User: How can a binder cover a site made largely of helical alanines, isoleucines and leucines while accommodating its scattered polar and acidic groups? The target is the ribosomal processing cysteine protease Prp from Candidatus Fermentithermobacillaceae bacterium.

Target: MVRARLLRKPAAVASGRAVLCGYVVEGHAGHGKHGSDIVCAAVSAISQTILFALQDILGESEVECRVEEGDMRVCIAPDKAAEEGPKALLKAFELGMRSIAHSYPQSVRIDDTGH

Starting 75-residue minibinder: GVEEVIEKFAETVVYSLQYSYGISDDDRDDYYELVLPKARELVAEEGEDDEVGVAVALARNALSIAAAVFEELNQ

Computed backbone of the complex, before any changes:
Amino acid sequence: MVRARLLRKPAAVASGRAVLCGYVVEGHAGHGKHGSDIVCAAVSAISQTILFALQDILGESEVECRVEEGDMRVCIAPDKAAEEGPKALLKAFELGMRSIAHSYPQSVRIDDTGH
Amino acid sequence: GVEEVIEKFAETVVYSLQYSYGISDDDRDDYYELVLPKARELVAEEGEDDEVGVAVALARNALSIAAAVFEELNQ
């Protein structure tokens, strides 16, 4: 099972309202099963493409990341996450992962508790 | 840039499928040449021309692209 956790933190530019500013992706789908393998590829493609795009538009020093096998964490400053470009990228991550979790609830779970 | 975002997406799809199915490094380039045109075609169809728009379009369609590639690999 893959667990996707959405990171939300208060942003000064949003009057202290929590904004989506990062994500954590943990676990791995099983192999040898057709649906699980496609899901794992889609999850990996979304998470790494969004990370790469964030780094490309903000610079690597503005993006906190840890990428290890079966464990990925991405975070940017909340005020940066509220900017149009990063905001669209992080929203695309959320919407993409929620769509996969809806279609494959036994393969992907969303955790959106803010902590 | 735009091309690097597309290439990163394709590389990630191929690497994940390779890990899951034990595909050889020699065969990986063939799979990359399958994914890359699909990603480029999607980006062109969506009309995206900057890094943010390209990444959003690819993320939105990641599951369908992975499924299409997997199906072609199993023909």

Reply: It must bury nonpolar surface without crowding it or stranding polar groups. All structures and outcomes here are computed, not measured. Each step is compared with the reference, the best design so far.

User: Binder L63 touches target I38, A42 and Y104; A66 grazes target I38, A41 and A42. Can L63W+A66H be regarded as beneficial?

Reply: No, it is predicted to be very detrimental. W63 adds target V39 and H66 hydrogen-bonds to A41's backbone, but binder S16 loses its bond there. Together the rings probably crowd the interface.

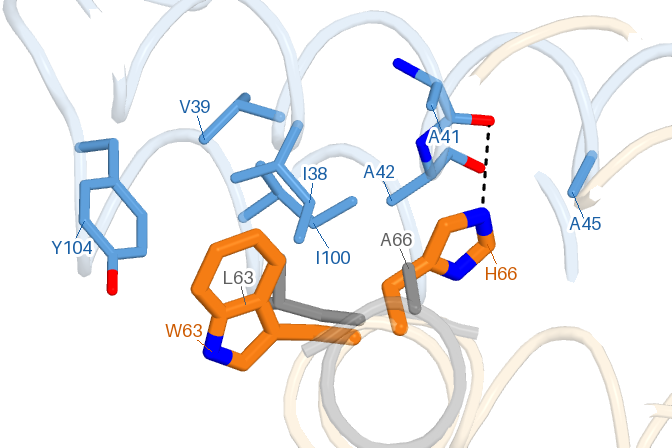
L63W+A66H near target I38, A41, A42 and Y104, with old side chains gray, new ones orange and target residues blue. Throughout, dashed lines are the polar contacts of just the one model drawn; some don't hold up in repeat predictions, and the text doesn't count them.

User: Binder R60 has no steady contact. Tell me whether R60E affects binding.

Reply: It doesn't appear to in the predictions, so R60 stays. E60 also lacks a steady partner, which may explain the indifference.

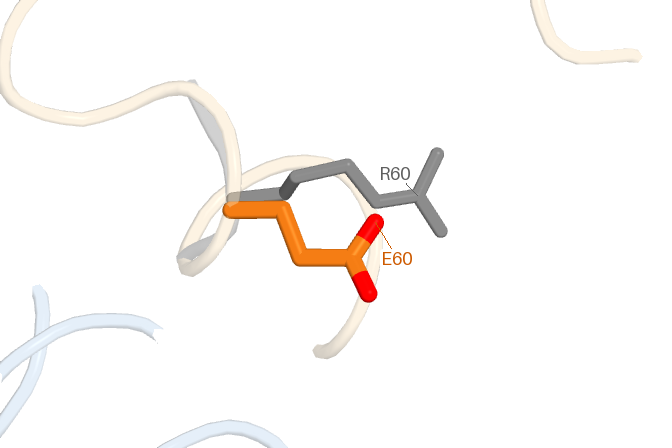
R60E, with no target residue close enough to draw.

User: Any binding penalty from A66V, where alanine only brushes target I38, A41 and A42?

Reply: None; it's a predicted bonus, and A66V joins the reference. Valine nestles against all three, plausibly filling a small nonpolar gap. Binder V56 also gains target L89, and A59 gains target A92.

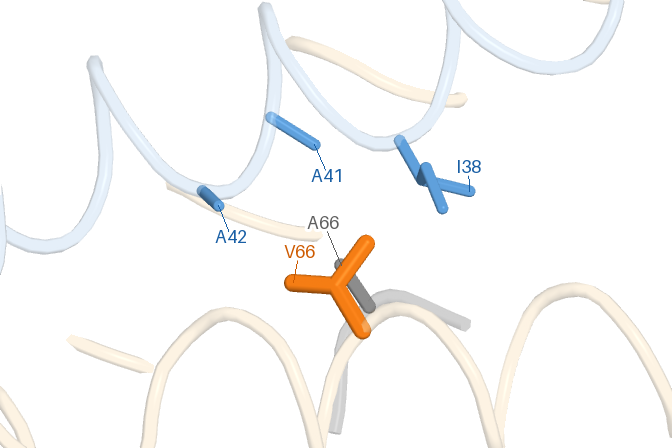
A66V beside target I38, A41 and A42.

User: Binder E4 rests on target F52. Would E4K be a gain or a loss?

Reply: A predicted loss. Lysine still touches F52, while binder F70 loses target H34. The reversal might remove a favorable pairing with binder K8, one helical turn away.

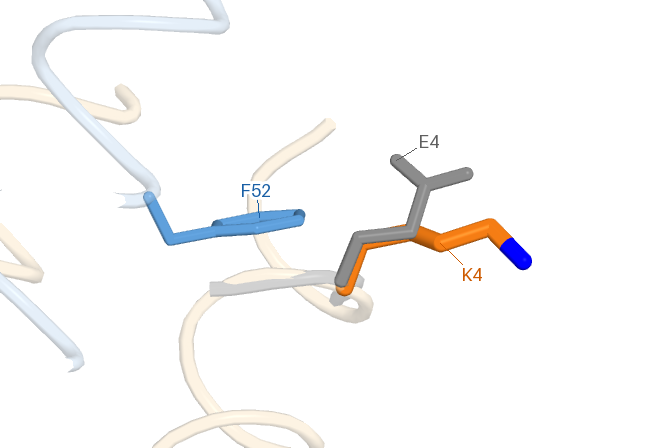
E4K beside target F52.

User: Binder V66 meets target I38, A41 and A42; F70 meets target H34 and I38. Should V66N+F70T go into affinity maturation?

Reply: No; it seems to undermine modelled binding severely. N66 keeps only A41, bonding to its backbone, and T70 keeps only I38. The bond probably cannot repay the lost nonpolar packing.

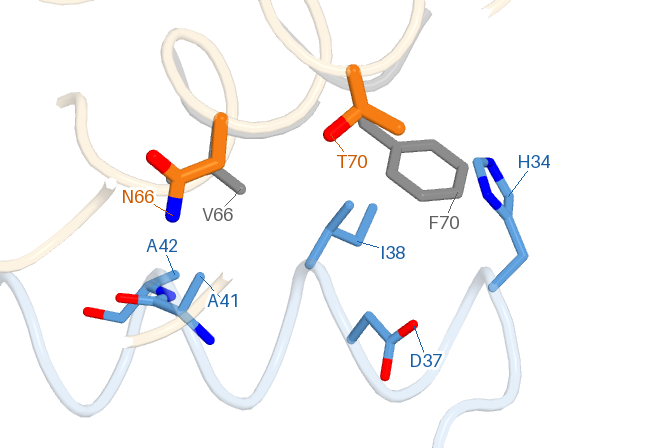
V66N+F70T near target H34, I38, A41 and A42.

User: Binder K8 lies against target F52, and S20 against target D37. I'm curious whether K8E+S20A holds the target more firmly.

Reply: No, less firmly, by prediction. E8 retains F52, A20 has no steady contact, and binder S16 loses its bond to target A41. Either mutation could be responsible.

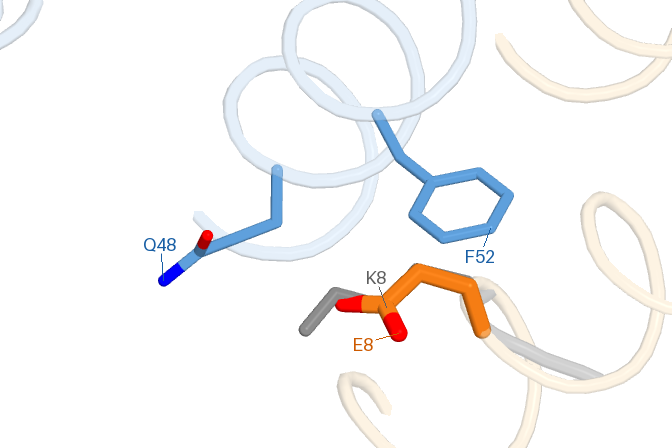
K8E beside target Q48 and F52.

User: Binder E51 sits near the like-charged target D56. Is E51D beneficial?

Reply: No, it is predicted to be inconsequential, so E51 stays. Binder G1 loses its backbone bond to D56, and aspartate presumably preserves any repulsion.

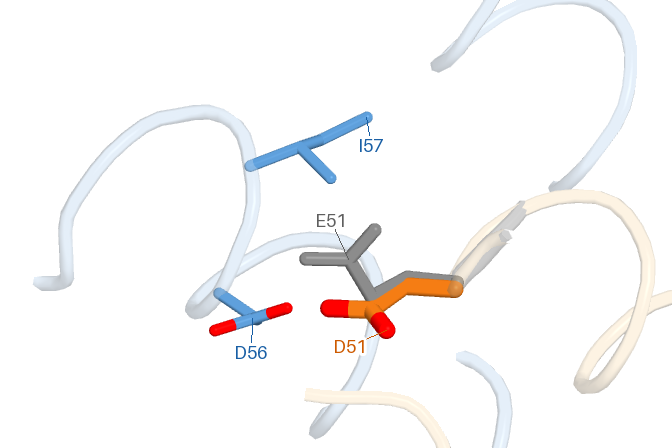
E51D beside target D56 and I57.

User: Binder V13 grazes target A45, and A62 contacts target A42 and I46. Does V13R+A62L affect binding?

Reply: It seems to: predicted binding weakens greatly. No reliable bound arrangement emerges, so there are no contacts to interpret. Excess bulk or a buried charge could be the cause.

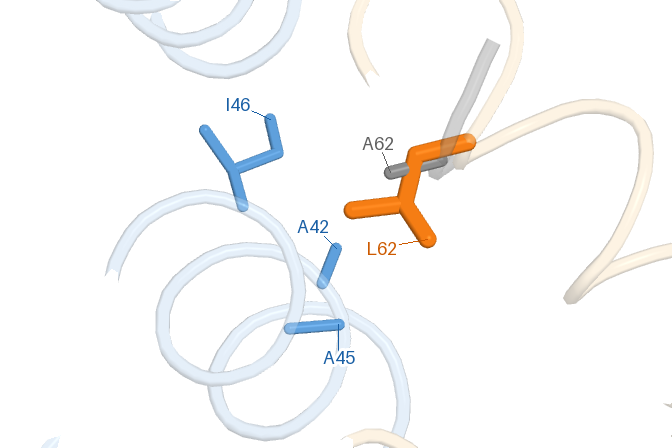
A62L near target A42, A45 and I46.

User: Binder S16 bonds to target A41's backbone; L63 touches target I38, A42, I100 and Y104. Any penalty from S16I+L63A?

Reply: Yes, a large predicted penalty. I16 touches target C40, A41 and S44 but lacks the bonding hydroxyl, while A63 hardly reaches the target. Both losses plausibly matter.

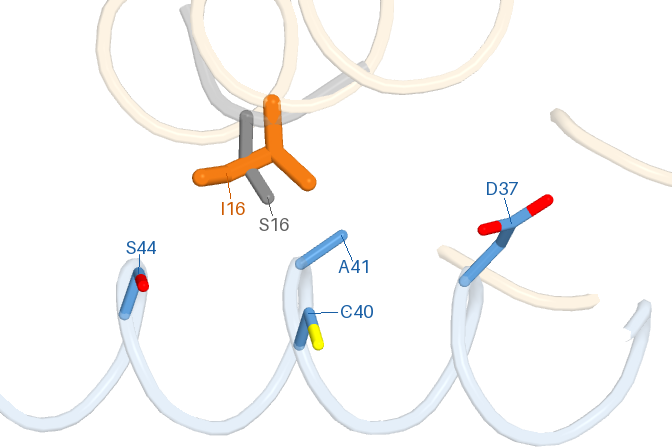
S16I near target C40, A41 and S44.

User: Binder R60 lacks a steady partner, and F70 leans on target H34 and I38. Would R60E+F70V be a gain or a loss?

Reply: A predicted gain, and both enter the reference. E60 now meets target A92 and L95; V70 keeps I38. R60E alone is neutral on the starting design, so the smaller residue at 70 may let the helix settle, though F70V is never isolated.

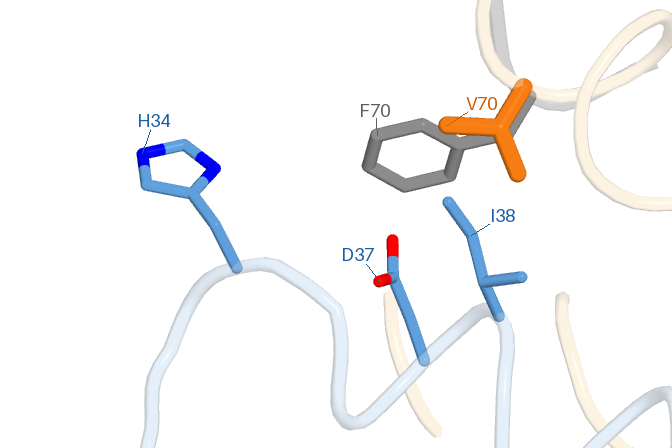
F70V near target H34, D37 and I38.

User: Binder V56 covers target A88, L89 and A92; V66 covers target I38, A41 and A42. Should V56A+V66A go forward?

Reply: Optional; computed binding seems unaffected, and the reference keeps both valines. The alanines touch less, but binder L63 gains target A42 and A67 gains target I38, perhaps compensating.

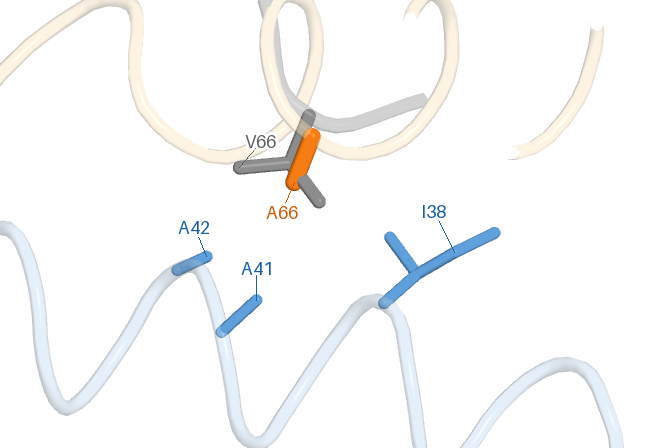
V66A beside target I38, A41 and A42.

User: Binder T12 touches target S44, A45 and Q48; A59 touches target I46, I50 and A92. Does T12L+A59V leave the target more firmly bound?

Reply: No, far less firmly in the model. Both reach target T49, but L12 leaves S44 and A45, and binder G1 and V5 lose their contacts. Added bulk may displace the first helix.

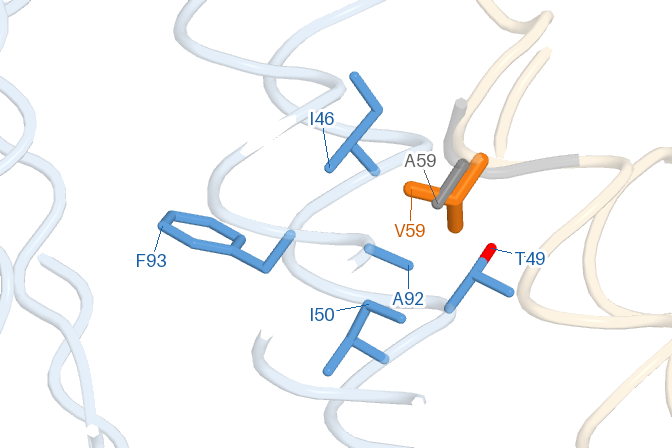
A59V among target I46, T49, I50 and A92.

User: Binder V5 rests on target F52, and V66 on target I38, A41 and A42. Can V5L+V66A count as beneficial?

Reply: No, it is expected to be detrimental. L5 adds target T49 and A53, but A66 keeps only I38, and binder E60 loses target A92 and L95. Since V66A is tolerated alongside V56A, the combination or L5 itself may be at fault.

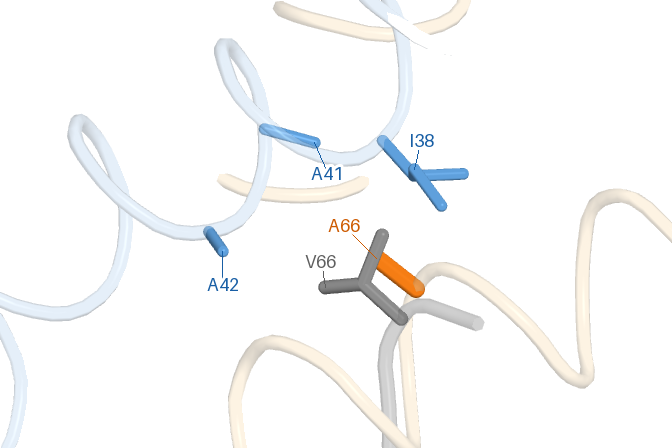
V66A near target I38, A41 and A42.

User: Binder L17 touches target A41, part of the patch under V66. Tell me whether L17Y+V66S affects binding.

Reply: It seems to: computed binding weakens. Y17 adds target D37; S66 bonds to target I38's backbone but leaves A41 and A42, and binder E60 loses its contacts. Polarity may suit position 66 poorly, though neither polar variant appears alone.

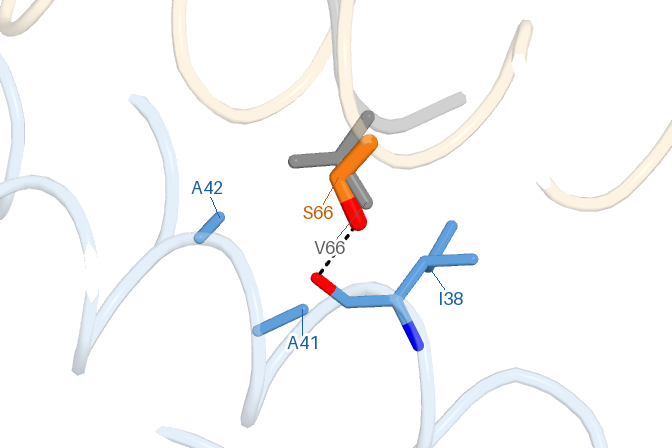
V66S beside target I38, A41 and A42.

User: Binder T12 meets target S44, A45 and Q48, while I23, in a binder loop, has no steady contact. Any penalty from T12S+I23L?

Reply: None; it's a predicted bonus, and both join the reference. S12 keeps A45 and Q48 and forms a backbone hydrogen bond to S44, while binder K8 gains Q48. L23 remains off the interface. A closer fit is possible, but this pair cannot assign credit.

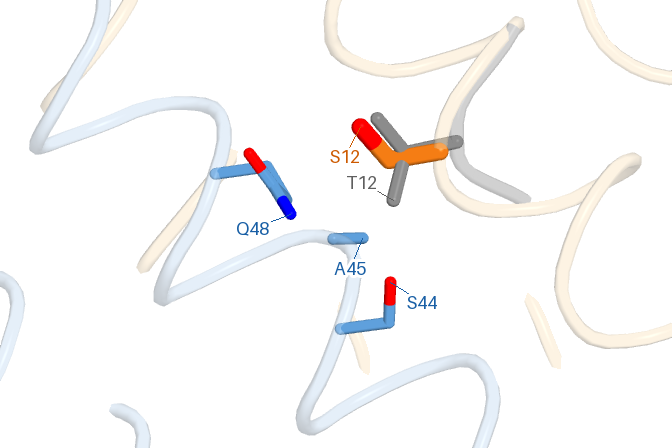
T12S beside target S44, A45 and Q48.

User: With binder S12 bonded to target S44, would reverting through S12T be a gain or a loss?

Reply: Neither one, by prediction, so S12 stays. Threonine touches target S44, A45 and Q48 without that bond. The bond therefore looks dispensable, and I23L may contribute in a way the contacts don't explain.

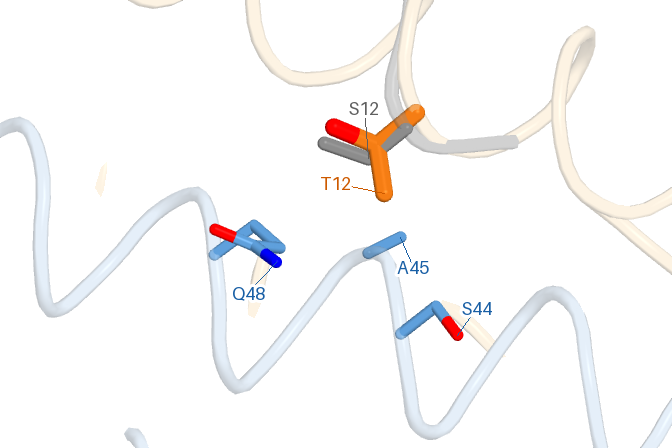
S12T beside target S44, A45 and Q48.

User: Binder V5 sits against target F52. Should V5S go into affinity maturation?

Reply: Optional; predicted binding seems unaffected, and V5 stays. Serine only skims target T49 and F52, and binder S12 loses its bond, suggesting that neither interaction is essential.

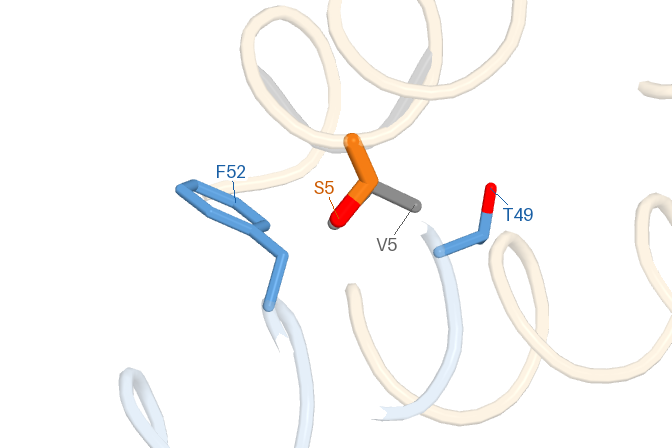
V5S near target T49 and F52.

User: Which design comes out best?

Reply: The one carrying T12S+I23L+R60E+A66V+F70V, predicted to bind far better than the start, with a confidently modelled interface.

Final sequence: GVEEVIEKFAESVVYSLQYSYGLSDDDRDDYYELVLPKARELVAEEGEDDEVGVAVALAENALSIVAAVVEELNQ

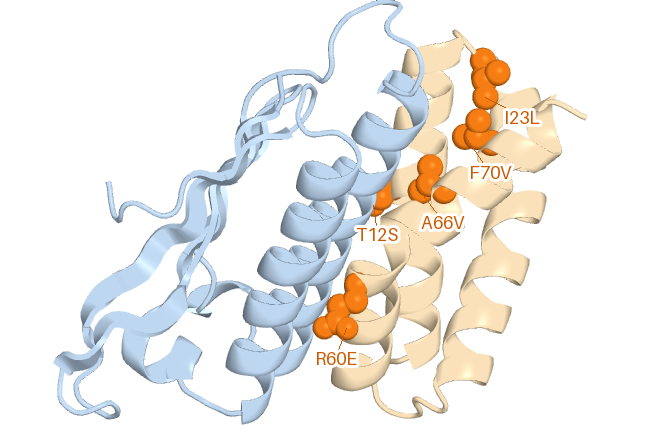
The final complex, with the target pale blue, the binder pale orange and side chains that differ from the start as orange spheres.

User: What does this target want from a binder?

Reply: The predictions favor moderately sized nonpolar side chains along the binder's third helix: V66 over target I38, A41 and A42, V70 on target I38, and L63 against target I100 and Y104. Binder V52, V56 and E60 extend the contact along target G85 to L95.

On the first helix, they favor serine or threonine at 12, S16 bonding to the target backbone, and E4 and K8 beside target F52. Binder Y21 bonds to target D37, though its importance is untested.

They favor keeping alanine at 59 and 62, and disfavor lysine at 4, bulk at 12 and 13, tryptophan or alanine at 63, and polar residues at 66. Most of these warnings come from paired mutations, so individual blame remains uncertain.